Side-chain requirements of a minibinder against PqqD

An exposed strand edge poses a mixed chemical problem: its backbone needs hydrogen-bond partners, while the apolar and charged side chains around it need suitable replacements for the water they lose. The pyrroloquinoline quinone biosynthesis protein PqqD from Micrococcales presented such a site to an 85-residue minibinder. All structures and binding effects described here were predicted, and none was measured.

Target sequence: MNAAYRPGPDTGVTVSDDGLSVYVARLPGGPLVVLDGAAALIWVEATTGPATGWVSRVADAVGQAEDAIAADVTAFVADLRARELLQPLAQDESARGTEPA

Starting binder sequence: SLKELEKIRKELEESPESYEELMDQIKKAYEVVKPKVEEREREAGPPTLGGLPFAVYEFPIKPGATSPKEIVKSVLEEMEEFLKQ

Computed backbone of the complex, before any changes:
Amino acid sequence: MNAAYRPGPDTGVTVSDDGLSVYVARLPGGPLVVLDGAAALIWVEATTGPATGWVSRVADAVGQAEDAIAADVTAFVADLRARELLQPLAQDESARGTEPA
Amino acid sequence: SLKELEKIRKELEESPESYEELMDQIKKAYEVVKPKVEEREREAGPPTLGGLPFAVYEFPIKPGATSPKEIVKSVLEEMEEFLKQ
Repeated sequence: MNAAYRPGPDTGVTVSDDGLSVYVARLPGGPLVVLDGAAALIWVEATTGPATGWVSRVADAVGQAEDAIAADVTAFVADLRARELLQPLAQDESARGTEPA
Repeated sequence: SLKELEKIRKELEESPESYEELMDQIKKAYEVVKPKVEEREREAGPPTLGGLPFAVYEFPIKPGATSPKEIVKSVLEEMEEFLKQ
């Protein structure tokens, strides 16, 4: 089962020992970006958890309904993509063109 | 502390040139400055999602820094400046 996203090209990633911080940099130019708290959780679920239900898993972890946080998660992922720190996995091009709706 | 960042700088001189080592050294350096980051968050009231801190911090890398050691050195300089604030 594949994740929804992977790190962008030429991007270094490491996760803290406790899993609560993510250190990510587009190399060589940077900057270094440190994700703490819910930002780290979003990164981890987006890049390492199964694509199915990953936003729901974030919502569960922060104690919120999925629809209460979905806009914030979407905006954050869009920002990471604009910085070239995330990219969708190839089979997930369905985000725009293959959804039933 | 600045003393801990200086120790990391010395370790960098003996480290291999690899992206894995680069990210490990950055992680060690951030752990040194993290208490001050947390102090500023308590004072400012950082944004949260569901009661968790929701924080994104950026440390620039100098345009000429292309090797792993040069990149870590650039990040260490930015973190040293942050600690002096």

The binder's strand paired with target Leu32, Val34 and Asp36, its second helix lay across target Tyr23, and its loops and third helix reached the flanking surfaces. Each step was compared with the parent, meaning the best design up to that point, and mutations were carried forward only when predicted affinity rose.

1. A55F replaced a binder strand alanine whose backbone was hydrogen-bonded to that of target Asp36. Predicted affinity was essentially unchanged. The bond persisted and the ring rested against Asp36, which also gained a salt bridge to binder Lys34, but these additions brought no evident net benefit.

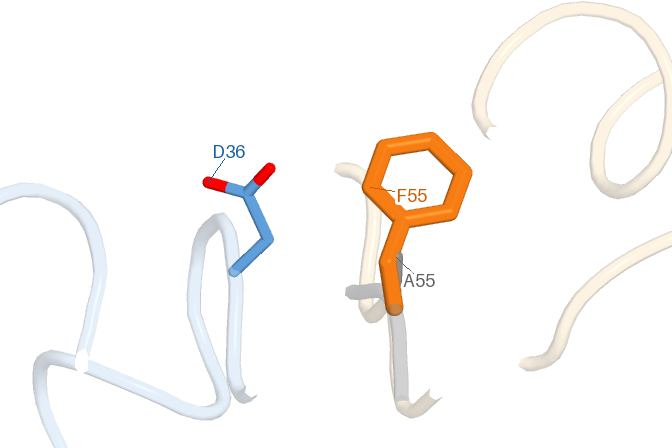
A55F beside target Asp36, with the old side chain in gray, the new one in orange and the target in blue. In every panel, a dashed line is a polar contact in that particular model; the discussion ignores those that don't recur across predictions.

2. K34N altered a lysine of the binder's second helix that only grazed target Ser21. Predicted affinity held steady. The asparagine made similarly marginal contact with target Asp36, suggesting that neither side chain contributed much in this parent.

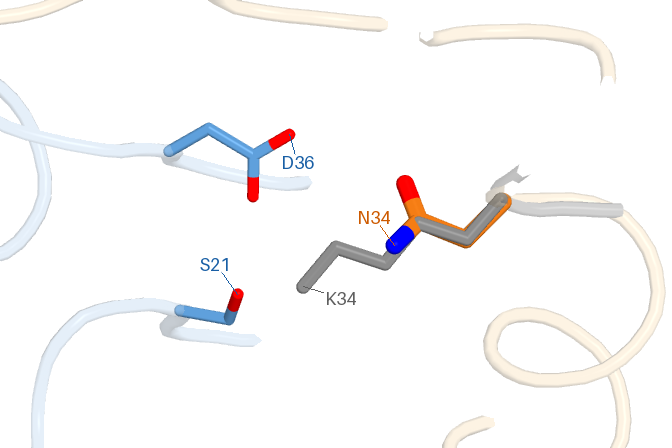
K34N with target Ser21 and Asp36.

3. Y19W and G50Y changed a binder helix tyrosine lying against target Leu27 and a loop glycine at the fringe of target Val62 and Gln64. Predicted affinity stayed about level. The tryptophan added target Gly12, and the new tyrosine met target Gln64 and Ile69 and hydrogen-bonded to the Ala68 backbone. Binder Leu49 lost Ile69, possibly offsetting these gains.

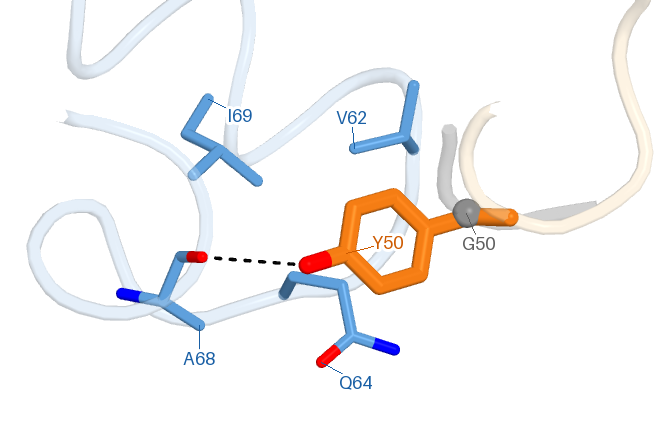
G50Y with target Val62, Gln64, Ala68 and Ile69.

4. Y57N replaced a binder strand tyrosine paired through its backbone with target Val34. Predicted affinity rose sharply, and the variant became the parent. The pairing remained, while binder Lys34 formed a salt bridge with target Asp36 and binder Tyr19 reached target Gly12. Removing the ring may have relieved crowding, since the same bridge had appeared without benefit in step 1.

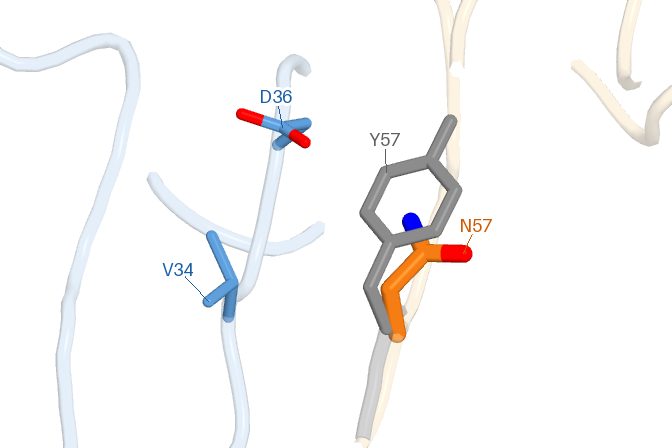
Y57N with target Val34 and Asp36.

5. K27H and I61V altered a binder helix lysine resting on target Tyr23 and a loop isoleucine covering target Gly29 and Gly30. Predicted affinity fell. Those contacts survived and the histidine added target Ser16, but the bridge to target Asp36 disappeared. Its loss may have mattered, although neither mutation could be singled out.

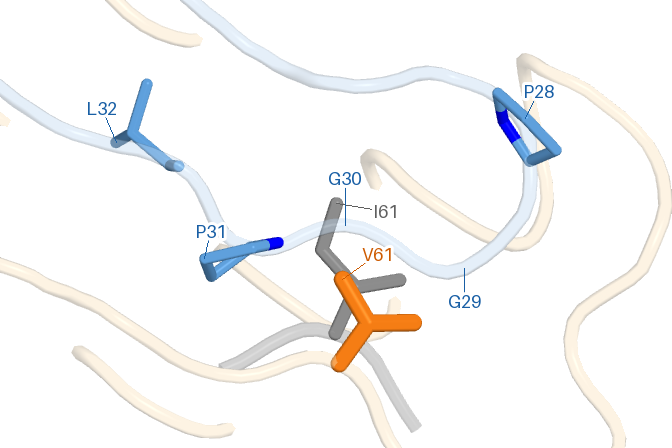
I61V with target residues Pro28 to Leu32.

6. G50L and P60M changed binder loop residues that scarcely reached the target, the glycine near Val62 and Gln64 and the proline near Pro31. A large fall in predicted affinity followed. The leucine settled among target Ile42, Val62, Ile69 and Val73, and the methionine met Pro31. Binder Leu49 changed partners and binder Phe54 lost target Phe76, suggesting that the new packing displaced a better arrangement.

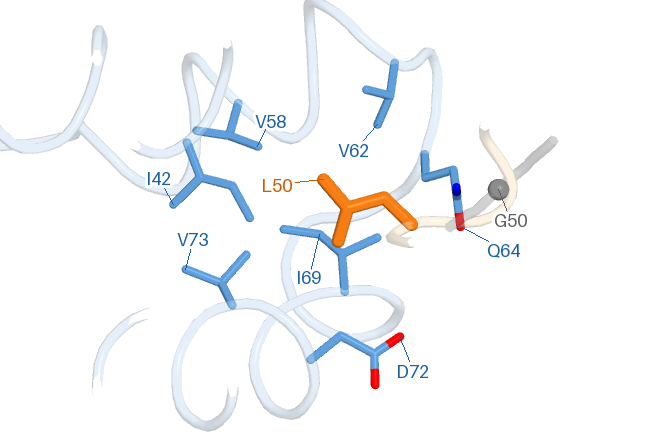
G50L near target Ile42, Val62, Gln64, Ile69 and Val73, with the old binder superimposed on the new pose.

7. V56T introduced a hydroxyl where a binder strand valine contacted target Leu35 and Phe76. Predicted affinity fell. Threonine kept both neighbours, probably at the cost of placing a polar group in apolar surroundings. Target Asp36 also lost its salt bridge and lay near the like charge of binder Glu41.

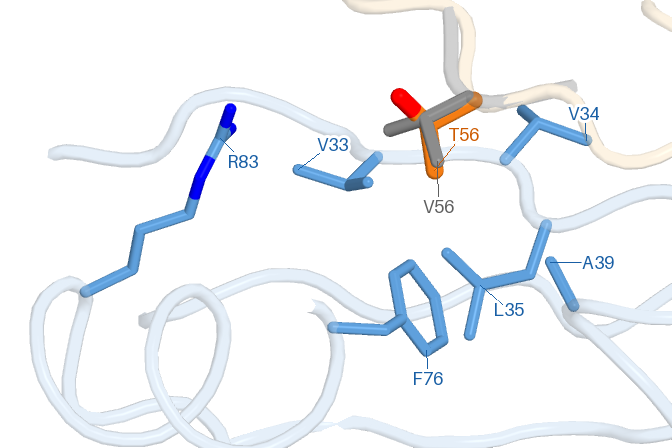
V56T with target residues including Leu35 and Phe76.

8. I26L moved the branch point of a binder helix side chain touching target Leu32. Predicted affinity rose, making this variant the parent. Leucine kept that contact, while binder Leu22 reached target Leu27 and binder Met23 reached target Val24 and Ala25. Leucine generally suits helices better than isoleucine and may have seated this one more favourably.

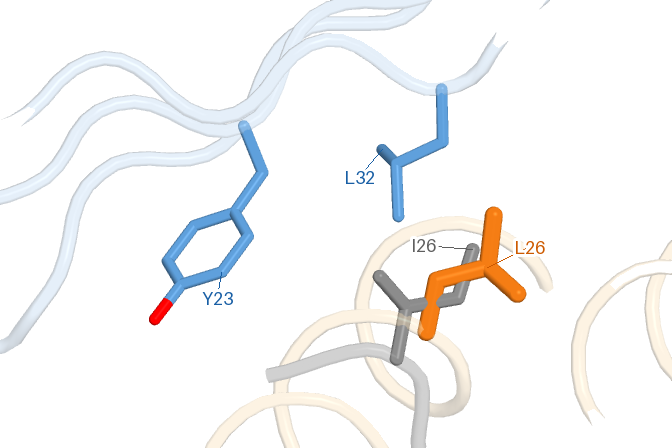
I26L with target Tyr23 and Leu32.

9. I61T replaced the binder loop isoleucine over target Gly29 and Gly30. The result was a fall in predicted affinity. Threonine hydrogen-bonded to the Gly29 backbone but lost Gly30, so the polar bond apparently did not repay the reduced apolar cover.

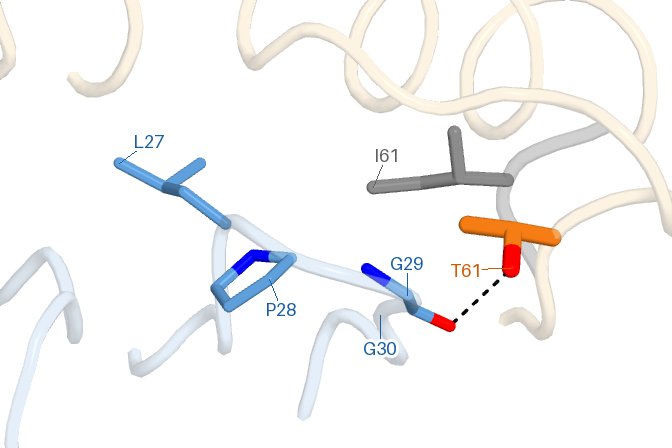
I61T with target residues Leu27 to Gly30.

10. F59A removed the ring of a binder strand residue that held target Leu32 through both backbone pairing and side-chain contact. Predicted affinity fell steeply, and the complex could not be modelled reliably. The ring may have supported this end of the strand, but there were no dependable contacts to interpret.

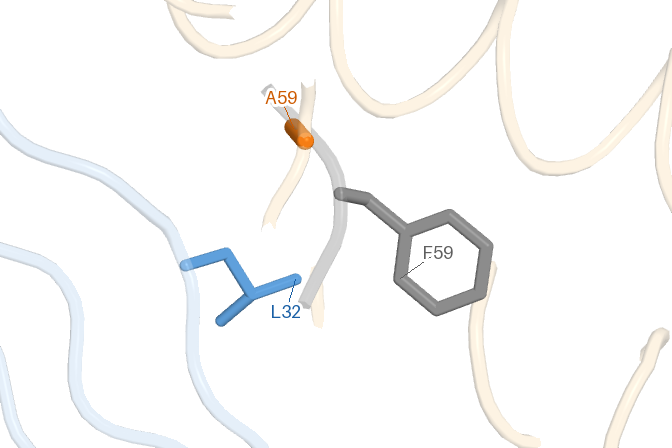
F59A with target Leu32.

11. K34T and E58Q neutralised two binder residues. The lysine had bonded to target Ser21 and Asp36, and the strand glutamate had touched target Pro31 and Val33 while pairing with Arg83. Predicted affinity fell greatly. Threonine made no stable contact, and glutamine retained Val33 but only hydrogen-bonded to Arg83. The lost salt bridges were the likely cause, though their shares could not be separated.

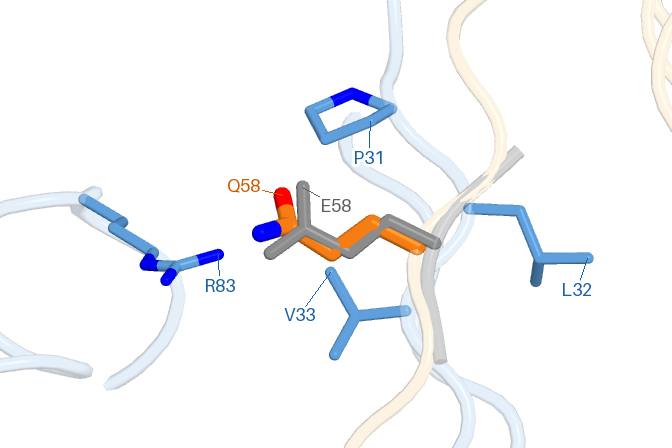
E58Q with target Pro31, Leu32, Val33 and Arg83.

12. Y30W and F59A altered the binder helix tyrosine that contacted target Tyr23, Val34 and Asp36, together with the phenylalanine on target Leu32. Predicted affinity fell far below the parent's. Tryptophan kept the packing but not the hydrogen bond to Asp36, and alanine kept only its backbone pairing. Given step 10, F59A could have sufficed to cause the fall.

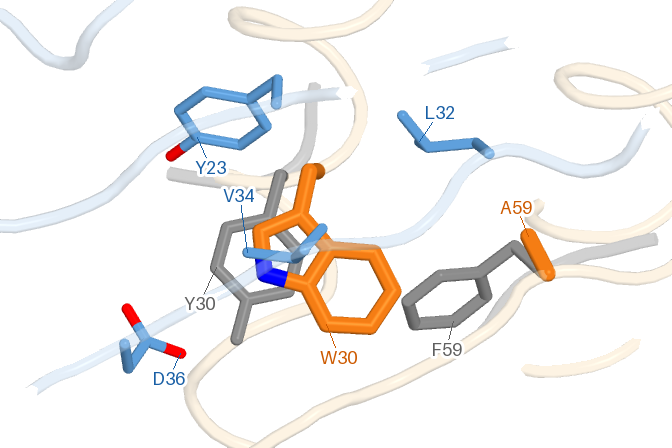
Y30W and F59A with target Tyr23, Leu32, Val34 and Asp36.

13. N57F replaced the binder asparagine paired with the backbone of target Val34. Predicted affinity fell sharply. The pairing survived, but binder Lys34 lost its bridge to target Asp36. Because tyrosine had also been unfavourable here, aromatic bulk seemed a likelier problem than the tyrosine hydroxyl.

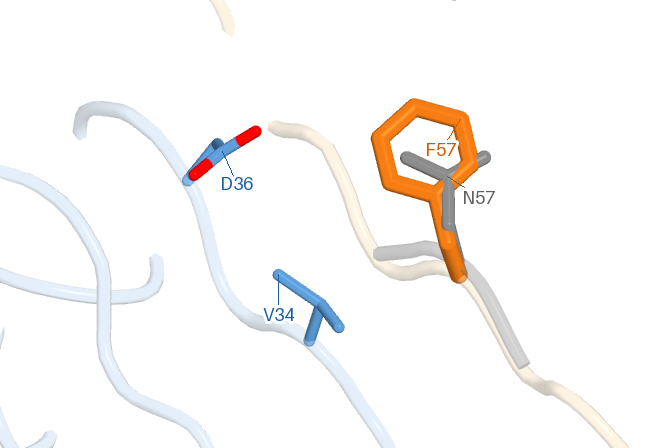
N57F with target Val34 and Asp36.

14. I71V shortened a residue of the binder's third helix that lay against target Leu27 and Pro28. There was a large fall in predicted affinity. Valine retained both contacts and added target Gly29, so local packing did not explain the result. Hydrogen bonds to target Ser21 and Asp36 were lost elsewhere, perhaps reflecting a wider shift.

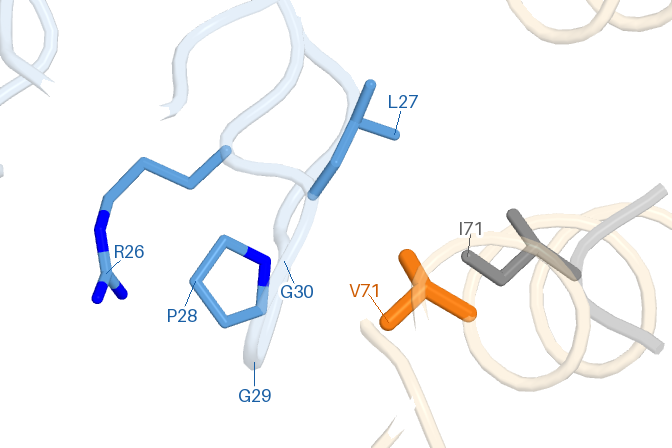
I71V with target residues Arg26 to Gly30.

15. Y30I replaced the binder tyrosine that covered target Tyr23 and Val34 and hydrogen-bonded to Asp36. Predicted affinity fell heavily. Isoleucine touched target Tyr23 and Leu32 but lost Val34 and Asp36, and neighbouring helix contacts thinned. A short, branched side chain probably could not span the same surface.

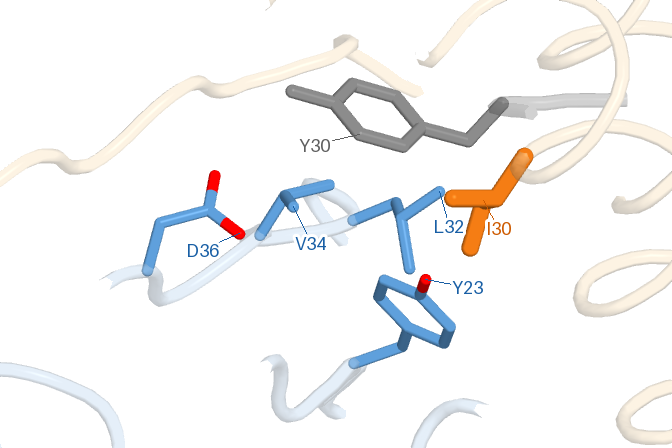
Y30I with target Tyr23, Leu32, Val34 and Asp36.

16. F54L changed the binder strand phenylalanine seated against target Ala38, Ala39 and Phe76. Predicted affinity fell. Leucine kept these neighbours and added target Ile42 and Asp72, which suggested that an aromatic ring beside Phe76 was worth more than additional contacts.

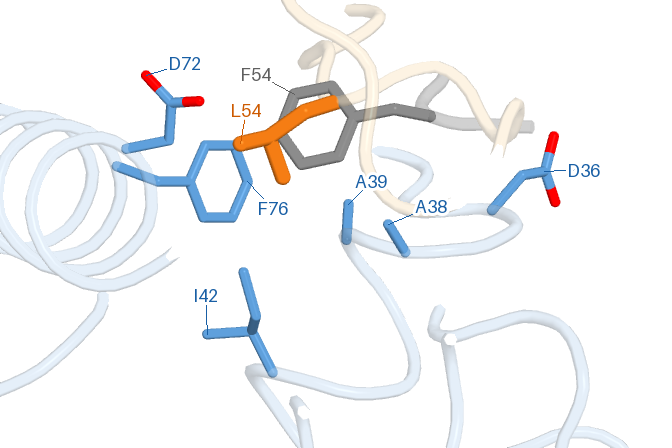
F54L with target residues including Ala38, Ala39, Ile42 and Phe76.

17. G50D and F59H altered the binder glycine bordering target Val62 and Gln64 and the phenylalanine on target Leu32. Predicted affinity fell steeply, and no trustworthy bound structure emerged. Either the added charge or the more polar ring could have been costly beside these apolar patches.

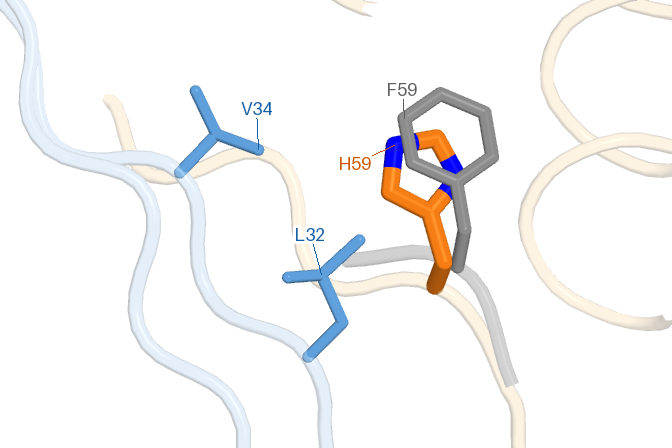
F59H with target Leu32 and Val34.

18. L22V and K34R changed a binder helix leucine touching target Leu27 and the lysine bonded to target Ser21 and Asp36. Predicted affinity rose, and both mutations were kept. Valine retained Leu27, while arginine preserved the lysine's partners and added a hydrogen bond to target Tyr23. Binder Tyr30 lost its bond to Asp36, and binder Phe59 its side-chain contact with target Leu32. Arginine's broader bonding plausibly helped, but neither mutation was tested alone.

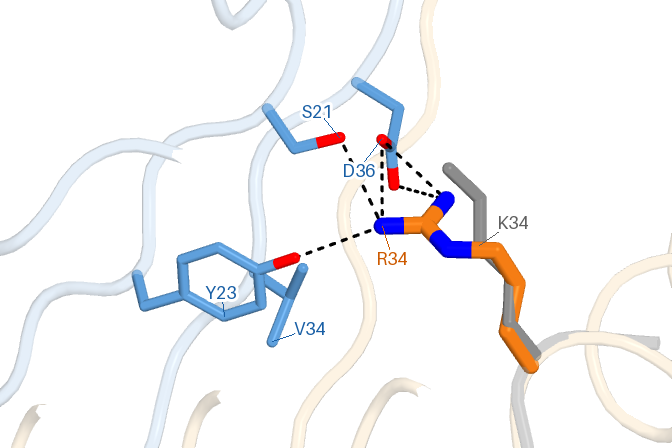
K34R with target Ser21, Tyr23, Val34 and Asp36.

The best design overall carried L22V, I26L, K34R and Y57N. Its interface was confidently modelled, and its predicted affinity was far above that of the starting binder.

Final binder sequence: SLKELEKIRKELEESPESYEEVMDQLKKAYEVVRPKVEEREREAGPPTLGGLPFAVNEFPIKPGATSPKEIVKSVLEEMEEFLKQ

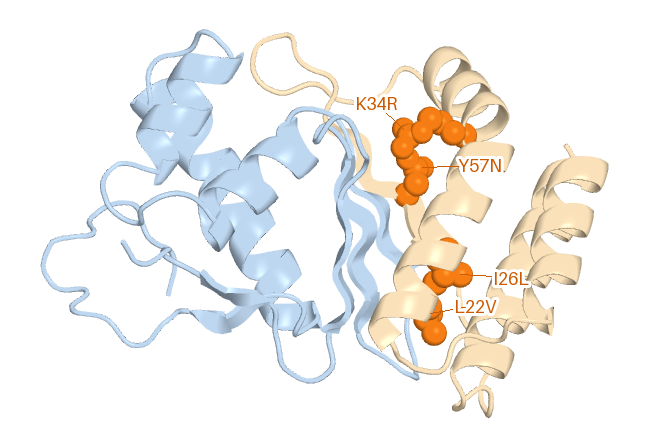
The final complex, with the target in pale blue, the binder in pale orange and side chains differing from the start as orange spheres.

Taken together, the predictions favoured a binder strand paired with target Leu32 to Asp36, carrying aromatic Phe54 and apolar Val56 against target Phe76, compact Asn57, and Phe59, whose role may have extended beyond direct contact. On the binder's second helix they favoured Leu26 against target Leu32 and Tyr30 across target Tyr23 and Val34. Binder Ile61 and Ile71 suited the target loop from Leu27 to Gly30. A positive residue at binder position 34 facing target Asp36, and binder Glu58 facing target Arg83, were also favoured, although that evidence came from paired mutations. The predictions disfavoured aromatic bulk at binder position 57, threonine at 56 or 61, and smaller side chains at 30, 54, 59 or 71, and no variant that replaced binder Gly50 improved on its parent.